A mostly helical patch, edged by loop and strand residues, is the surface this nanobody covers on the antibiotic biosynthesis monooxygenase from Novosphingobium. It mixes exposed hydrophobic side chains with polar groups and several arginines.

Target sequence: MILVIGTFRIPPENLALALPLAERVVHATRAEDGCIAYSYAQDLLDPGLIHVSEKWRDRAALDAHFKTAHMQAWITERASLALHDRAIRVFESDEGVAV

Starting nanobody: QVQLVESGGGVVQPGRSLRLSCAASGSISRLLGMGWYRQAPGKQRELVASIIVKDGKTNYADSVKGRFTISRDNSKNTMYLQMNSLKPEDTAVYYCYAVYLEPNPGGLWDGIEYWGQGTQVTVSS

Predicted complex (target, then binder):
Amino acid sequence: MILVIGTFRIPPENLALALPLAERVVHATRAEDGCIAYSYAQDLLDPGLIHVSEKWRDRAALDAHFKTAHMQAWITERASLALHDRAIRVFESDEGVAV
Amino acid sequence: QVQLVESGGGVVQPGRSLRLSCAASGSISRLLGMGWYRQAPGKQRELVASIIVKDGKTNYADSVKGRFTISRDNSKNTMYLQMNSLKPEDTAVYYCYAVYLEPNPGGLWDGIEYWGQGTQVTVSS
Repeated sequence: MILVIGTFRIPPENLALALPLAERVVHATRAEDGCIAYSYAQDLLDPGLIHVSEKWRDRAALDAHFKTAHMQAWITERASLALHDRAIRVFESDEGVAV
Repeated sequence: QVQLVESGGGVVQPGRSLRLSCAASGSISRLLGMGWYRQAPGKQRELVASIIVKDGKTNYADSVKGRFTISRDNSKNTMYLQMNSLKPEDTAVYYCYAVYLEPNPGGLWDGIEYWGQGTQVTVSS
């Protein structure tokens, strides 16, 4: 199982334009084969800081994700929205234990 | 290394047209999308238009909808911005950008952004 965890920033002046585009890519990504969880969340104390939490069945599912039309659109749109300070890490993991 | 070269900028009167061109040097097979960004002095940079290579889907800033048209020559790594009915408010440096799908050291694919040096568009009477 693959975990993708991190953050990125959206300039506050671009939030209104960026959030609907981010919502669209999140919806489309959740429908992909091998996507177990996919979430972008605004930080409670910093609305320009976006938290990324993703869970994928395997590496092949994550590689296929980057080839989808919706992800390629989002990658292009991120450039125009001045998304910055991407600090995202990929981890190989088991399913963990419920607490 | 991908290079982007803009051309077609200049000085025009209000209501006239210009066509910007952007030539990208990277592999067509890895090109995900291209677009135009502009920045006027003392203002924030803003998206003008973008186009996705795979399905041809376009996006426009509200301020340019119906006046500007982005297009691409699929046989060349060249993108165009047709700018009609130009207004003084369209005066800015126009930057093209391209996003290529490239592998990172971890073996994952990611989008890498490349930017041109910019071309000046001035709309004045």

Residues are numbered sequentially along each chain, not by an antibody scheme. However plausible they look, the structures and binding effects here are computed predictions, not measurements. Each step mutates the current lead, the best nanobody so far, and is compared with it.

Q: The starting nanobody has Lys57 near the like-charged target Arg24, the Gly106 backbone hydrogen-bonded to target Arg59, and Trp109 against target Phe66. What do K57Q, G106S and W109M do?

A: Affinity is expected to stay about the same, so the starting design remains the current lead. The variant cannot be placed reliably on the target, leaving open whether relief of charge repulsion offsets lost aromatic packing.

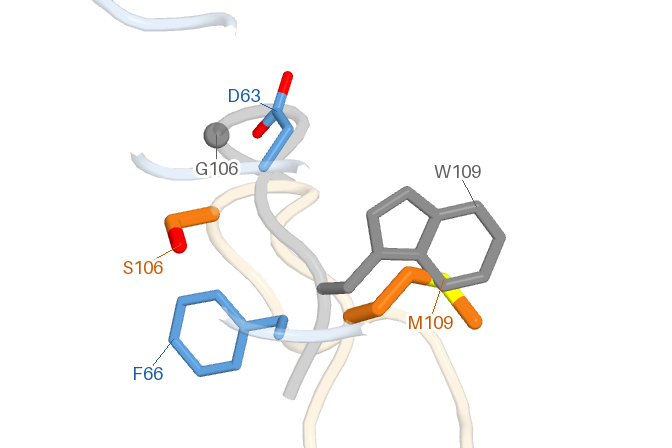
W109M and G106S, with old side chains in gray, new ones in orange, and target Asp63 and Phe66 in blue. Dashes in these pictures mark polar contacts in a single prediction; the discussion ignores those that don't recur across predictions.

Q: Nanobody Ile52 rests on target Ala73, while Asp110 in CDR3 forms salt bridges with target Arg78 and Arg86. How does I52A with D110L fare?

A: The pair is expected to reduce affinity and is dropped. The new contacts are uncertain, but leucine cannot form salt bridges and alanine offers less packing surface, so either could contribute.

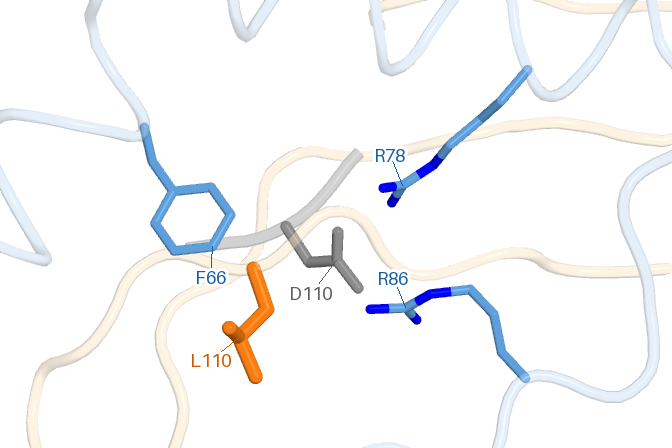
D110L beside target Phe66, Arg78 and Arg86.

Q: On the nanobody, Ser50 grazes target Thr76, Lys57 lies near target Arg24, and Glu113 contacts target Ala79. What follows from S50G, K57Y and E113D?

A: Reduced affinity is expected, and the current lead stays. No dependable structure explains why, though removing the like charge is apparently not enough here.

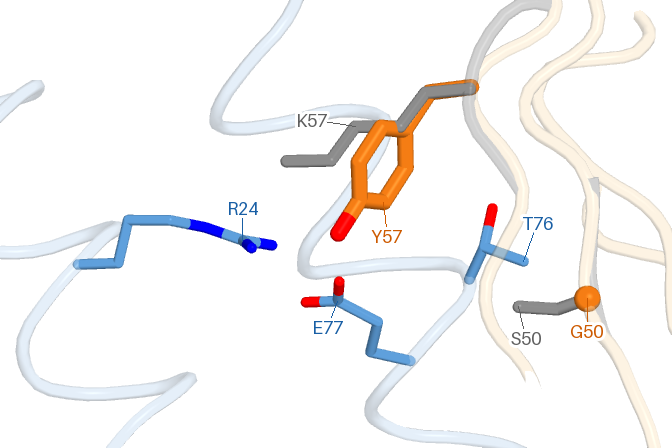
K57Y and S50G, overlaid on the earlier pose, with target Arg24, Thr76 and Glu77.

Q: Nanobody Gly33 skims target Thr76, its Lys54 hydrogen-bonds to the backbone of target Lys67, and its Asp110 pairs with two target arginines. What about G33A, K54A and D110E?

A: Together they are expected to reduce affinity, and the variant is set aside. With its placement unresolved, this step alone cannot single out a cause.

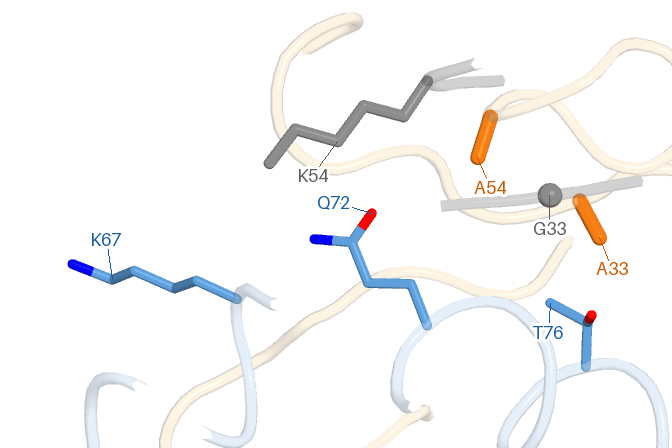
K54A and G33A near target Lys67, Gln72 and Thr76.

Q: Leu32 in CDR1 lies against target Gln72 and Ile75, and Tyr97 in CDR3 brushes target Thr76, Ala79 and Ser80. What happens with L32W and Y97N?

A: This step is expected to reduce affinity and is not kept. The geometry is uncertain, but tryptophan may be too bulky, or asparagine a poor substitute for an aromatic ring.

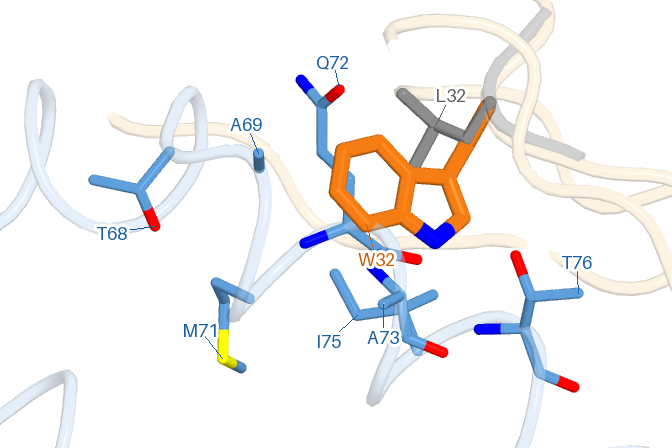
L32W, overlaid on the earlier pose, among target residues including Gln72, Ile75 and Thr76.

Q: Nanobody Gly33 just reaches target Thr76, and nanobody Trp109 leans on target Phe66. How do G33A and W109Y compare with the current lead?

A: They are expected to reduce affinity, so neither is adopted. No reliable pose emerges, although a second setback involving G33A suggests little room at that glycine.

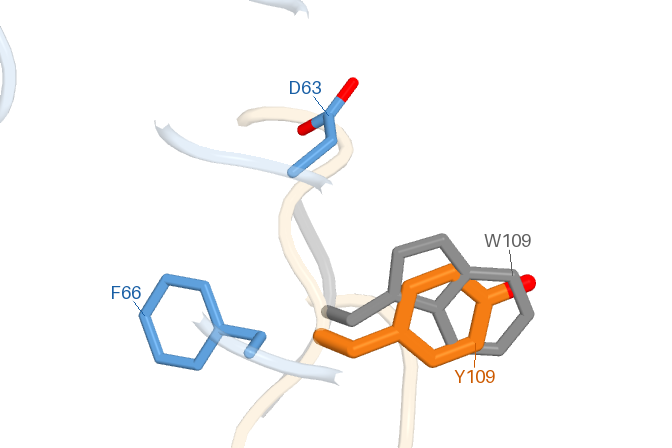
W109Y with target Asp63 and Phe66.

Q: In CDR3, Tyr97 lightly meets target Thr76, Ala79 and Ser80, while Leu108 nestles against target Arg59, Leu62 and Val90. What is the effect of Y97V and L108R?

A: The expectation is reduced affinity, leaving the current lead in place. Arginine could suit a greasy site beside another arginine poorly, but the contacts are unresolved and Y97V may share the blame.

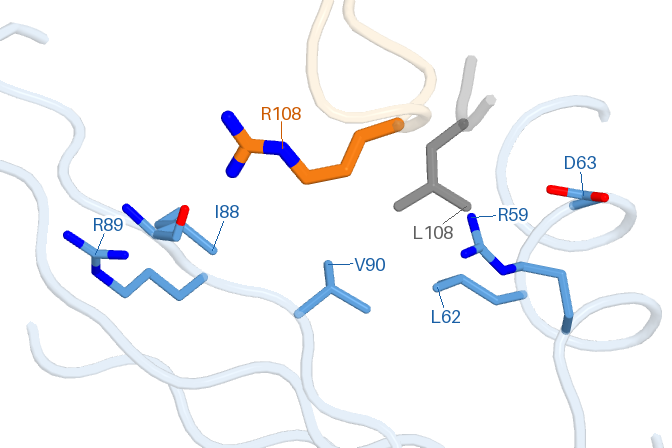
L108R, overlaid on the earlier pose, near target Arg59, Leu62 and Val90.

Q: Nanobody Val99 touches target Ile75, and nanobody Asp110 bridges to target Arg78 and Arg86. Where do V99R and D110V take the design?

A: They are expected to reduce affinity and are discarded. Without a trustworthy pose, one can only infer that a more positive loop is unwelcome near these arginines.

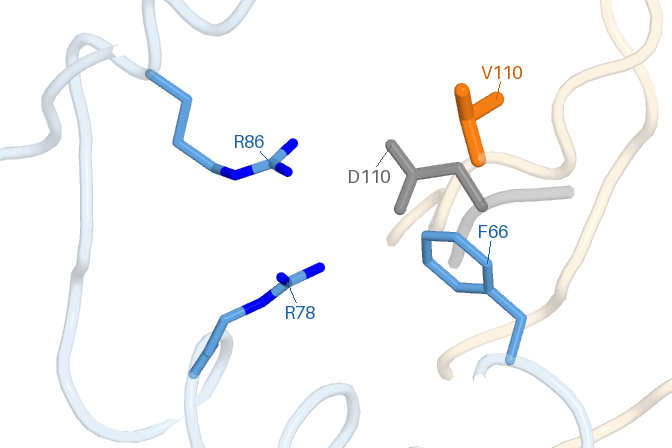
D110V, overlaid on the earlier pose, with target Phe66, Arg78 and Arg86.

Q: L32F alters the nanobody's contact with target Gln72 and Ile75, and D110E lengthens the acid facing target Arg78 and Arg86. What results?

A: The combination is expected to reduce affinity and is left behind. Since the charge is preserved, the ring's bulk is a possible cause, though no firm structure supports this.

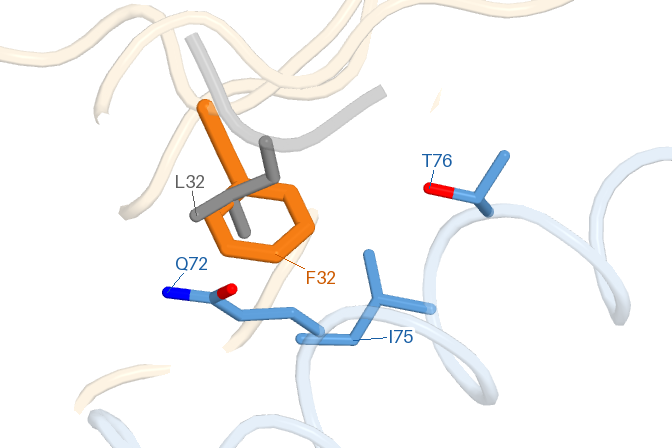
L32F beside target Gln72, Ile75 and Thr76.

Q: Nanobody Leu32 sits on target Gln72 and Ile75, with nanobody Lys57 close to target Arg24. What if L32W is paired with K57A?

A: Again reduced affinity is expected, and the starting design stays. The binding mode is unclear, but every variant with a large aromatic at position 32 has fared worse, suggesting a size limit.

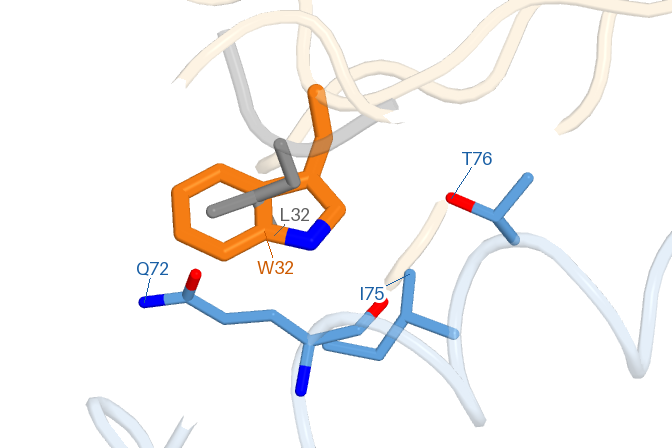
L32W beside target Gln72, Ile75 and Thr76.

Q: In CDR3, Tyr97 grazes target Thr76, Ala79 and Ser80, Asp110 forms salt bridges with target Arg78 and Arg86, and Glu113 rests on target Ala79. What comes of Y97S, D110F and E113F?

A: The trio is expected to reduce affinity, so the current lead is unchanged. Where the new side chains sit is uncertain. Every hydrophobic replacement for Asp110 accompanies a setback, hinting that the acid matters, though the other mutations may contribute.

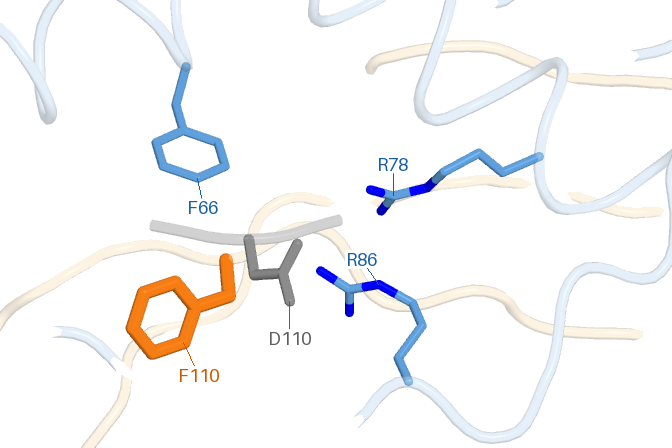
D110F, overlaid on the earlier pose, with target Phe66, Arg78 and Arg86.

Q: Nanobody Lys54 bonds to the backbone of target Lys67, and nanobody Asp110 pairs with target Arg78 and Arg86. What do K54A and D110E do?

A: They are expected to enhance affinity greatly, and both enter the current lead. Nanobody Ala54 rests on target Ala69 and hydrogen-bonds through its backbone to target Gln72, while nanobody Glu110 keeps a salt bridge with target Arg86. Framework Tyr37 gains hydrogen bonds to the backbone of target Thr76 and Glu77. The like-charge encounter with target Arg24 disappears, as does the packing of nanobody Leu32 on target Ile75 and nanobody Trp109 on target Phe66.

The longer acid may let the nanobody settle differently, though neither mutation is isolated. The earlier, unfavorable G33A, K54A and D110E variant differs only by G33A, which implicates that extra methyl group.

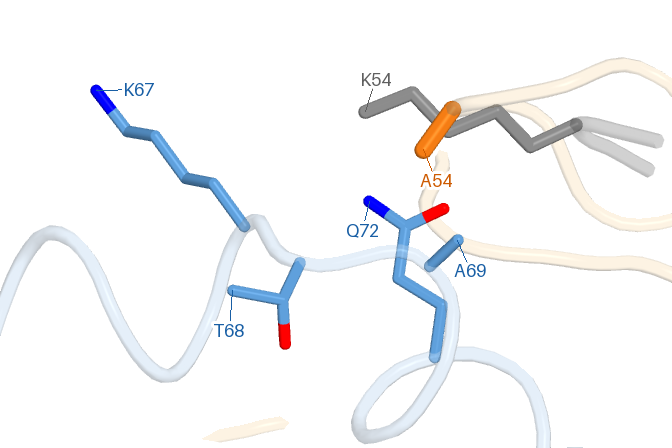
K54A with target Lys67, Thr68, Ala69 and Gln72.

Q: Nanobody Leu32 now contacts target Gln72, to which the backbones of nanobody Val53 and Ala54 hydrogen-bond; Ala54 also touches target Ala69. How do L32I, V53A and A54K fare?

A: Enhanced affinity is expected, and all three are carried forward. Nanobody Ile32 reaches target Ile75 as well as Gln72. In CDR2, Ala53 only grazes target Gln72, and Lys54 keeps alanine's contacts. Nanobody Leu101 and Leu108 gain packing against target Phe66.

Isoleucine's branching may fit the helix better, although the credit is shared. Lysine's return also hints that Glu110 matters more than Ala54 in the previous gain.

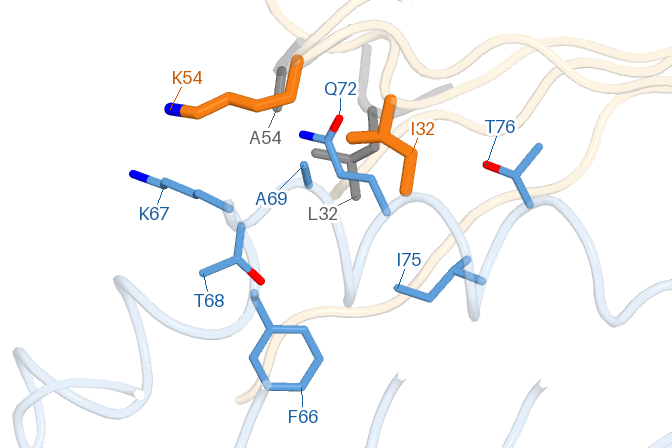
A54K and L32I with target residues including Ala69, Gln72 and Ile75.

Q: In CDR3, Tyr97 lies on target Thr76 and Ala79, and Leu101 on target Phe66. What comes of Y97F and L101I?

A: These are expected to reduce affinity and are not retained. Both new residues keep the same partners, but nanobody Tyr37 trades its bonds to the backbone of target Thr76, Glu77 and Ala79 for bonding at Ser80. The hydroxyl of Tyr97 may help position that network indirectly, though L101I could also matter.

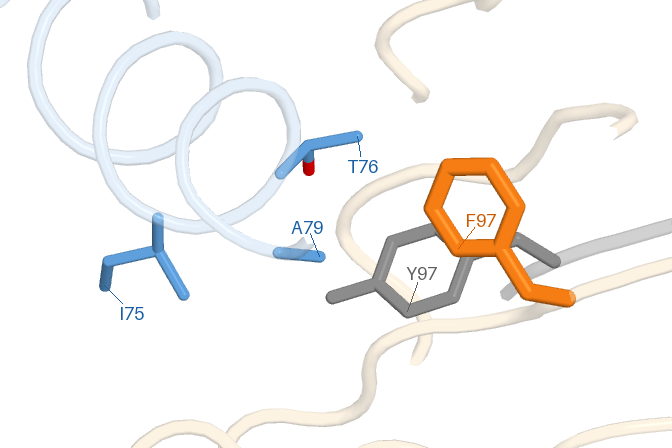
Y97F near target Ile75, Thr76 and Ala79.

Q: Nanobody Ile32 covers target Gln72 and Ile75, its Ala53 brushes that glutamine, and its Pro103 has no consistent partner. What about I32L, A53I and P103R?

A: A large reduction in affinity is expected, so the current lead stands. Nanobody Leu32 misses target Ile75, while the new Ile53 and Arg103 merely skim target Gln72 and Asp63, respectively. Framework Gln44 also loses its hydrogen bonds to target Asn14 and Ser80. Poorer packing and a loop freed from proline's constraint are both plausible causes.

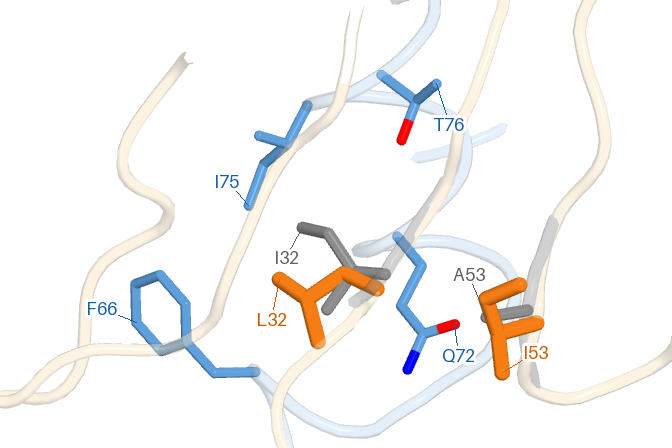
I32L and A53I with target Phe66, Gln72, Ile75 and Thr76.

Q: Nanobody Leu101 touches target Phe66, and the backbone of nanobody Gly107 hydrogen-bonds to target Arg59. What follows from L101Y and G107Q?

A: The pair is expected to enhance affinity and joins the current lead. Nanobody Tyr101 hydrogen-bonds to target Gln72 and the backbone of target Phe66, whereas nanobody Gln107 finds no lasting contact. Within CDR3, Trp109 takes over from Leu108 on target Leu62 and Val90. Tyrosine's ability to satisfy polar groups beside a hydrophobic patch may explain the gain, but G107Q could help by reshaping the loop.

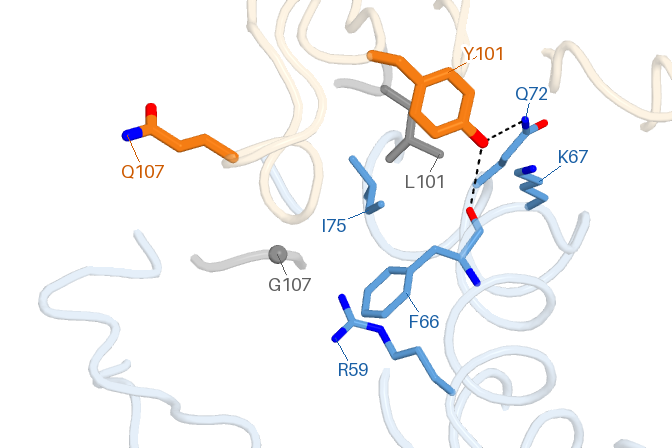
L101Y and G107Q with target residues including Arg59, Phe66 and Gln72.

Q: Nanobody Ile32 rests on target Gln72 and Ile75, and nanobody Tyr97 on target Thr76 and Ala79. How does I32H with Y97F perform?

A: It is expected to reduce affinity sharply and is rejected. Nanobody His32 adds hydrogen bonds to target Thr76 and the Gln72 backbone, but the nanobody shifts and its Tyr37 loses its bonds to the target backbone. New hydrogen bonds may thus cost better ones elsewhere. Both Y97F variants disrupt that network, so histidine cannot be blamed alone.

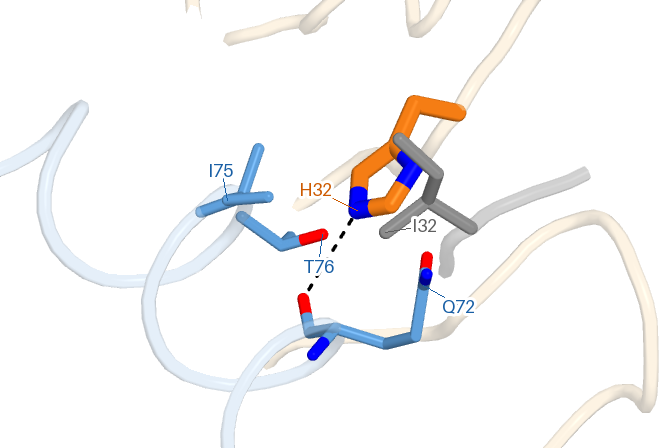
I32H beside target Gln72, Ile75 and Thr76.

Q: On the nanobody, Ile32 contacts target Gln72 and Ile75, Tyr101 bonds to target Phe66 and Gln72, and Glu110 pairs with target Arg86. What do I32L, Y101F and E110D do?

A: Greatly reduced affinity is expected, and none is kept. Nanobody Leu32 again misses target Ile75, and the new Phe101 and Asp110 make no stable contacts. Phenylalanine lacks the bonding hydroxyl and aspartate probably falls short of the arginine in this pose, but their separate costs are unknown.

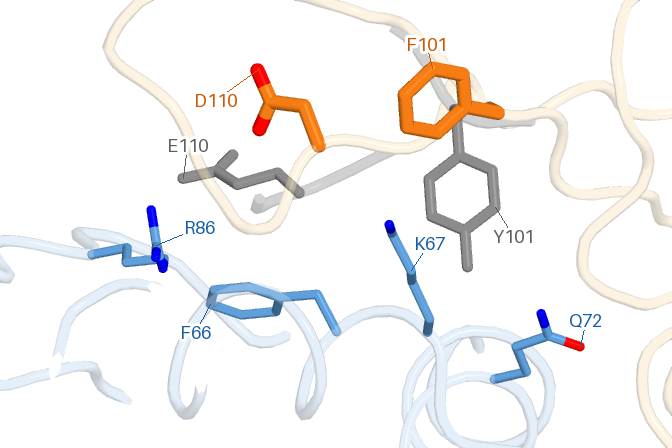
E110D and Y101F with target Phe66, Lys67, Gln72 and Arg86.

The best design overall carries L32I, V53A, L101Y, G107Q and D110E. Its interface is modelled with confidence, and its predicted affinity is far higher than that of the starting nanobody.

Final sequence: QVQLVESGGGVVQPGRSLRLSCAASGSISRLIGMGWYRQAPGKQRELVASIIAKDGKTNYADSVKGRFTISRDNSKNTMYLQMNSLKPEDTAVYYCYAVYYEPNPGQLWEGIEYWGQGTQVTVSS

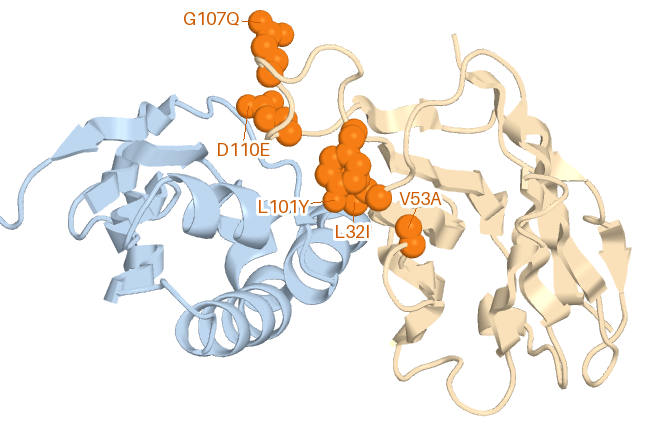
The whole final complex, with the target in pale blue, the nanobody in pale orange, and side chains that differ from the start as orange spheres.

The predictions favor a binder that packs closely along the target helix from Gln72 to Ser80. Nanobody Ile32, Ile52 and Val99 supply branched hydrophobic side chains, and its Tyr97 and Trp115 add aromatic surface at target Ala79. Polar groups complete the fit: nanobody Tyr37 bonds to the helix backbone, its Gln44 to target Asn14 and Ser80, and its Ser50 and Asn59 to target Glu77. The framework positions are never mutated, so their roles rest on modelled contacts alone.

In CDR3, the predictions favor tyrosine at 101 for hydrogen bonding, tryptophan at 109 over target Val4, Leu62, Phe66 and Val90, and an acid at 110 long enough to reach target Arg86. Nanobody position 54 makes the same contacts with alanine or lysine.

The predictions argue most directly against enlarging nanobody Gly33. With less certainty, because the mutations come in groups, they also disfavor aromatic rings or a return to leucine at 32, replacing Tyr97, and hydrophobic residues at 110. Added contacts appear to be a poor trade when they pull nanobody Tyr37 off the target backbone.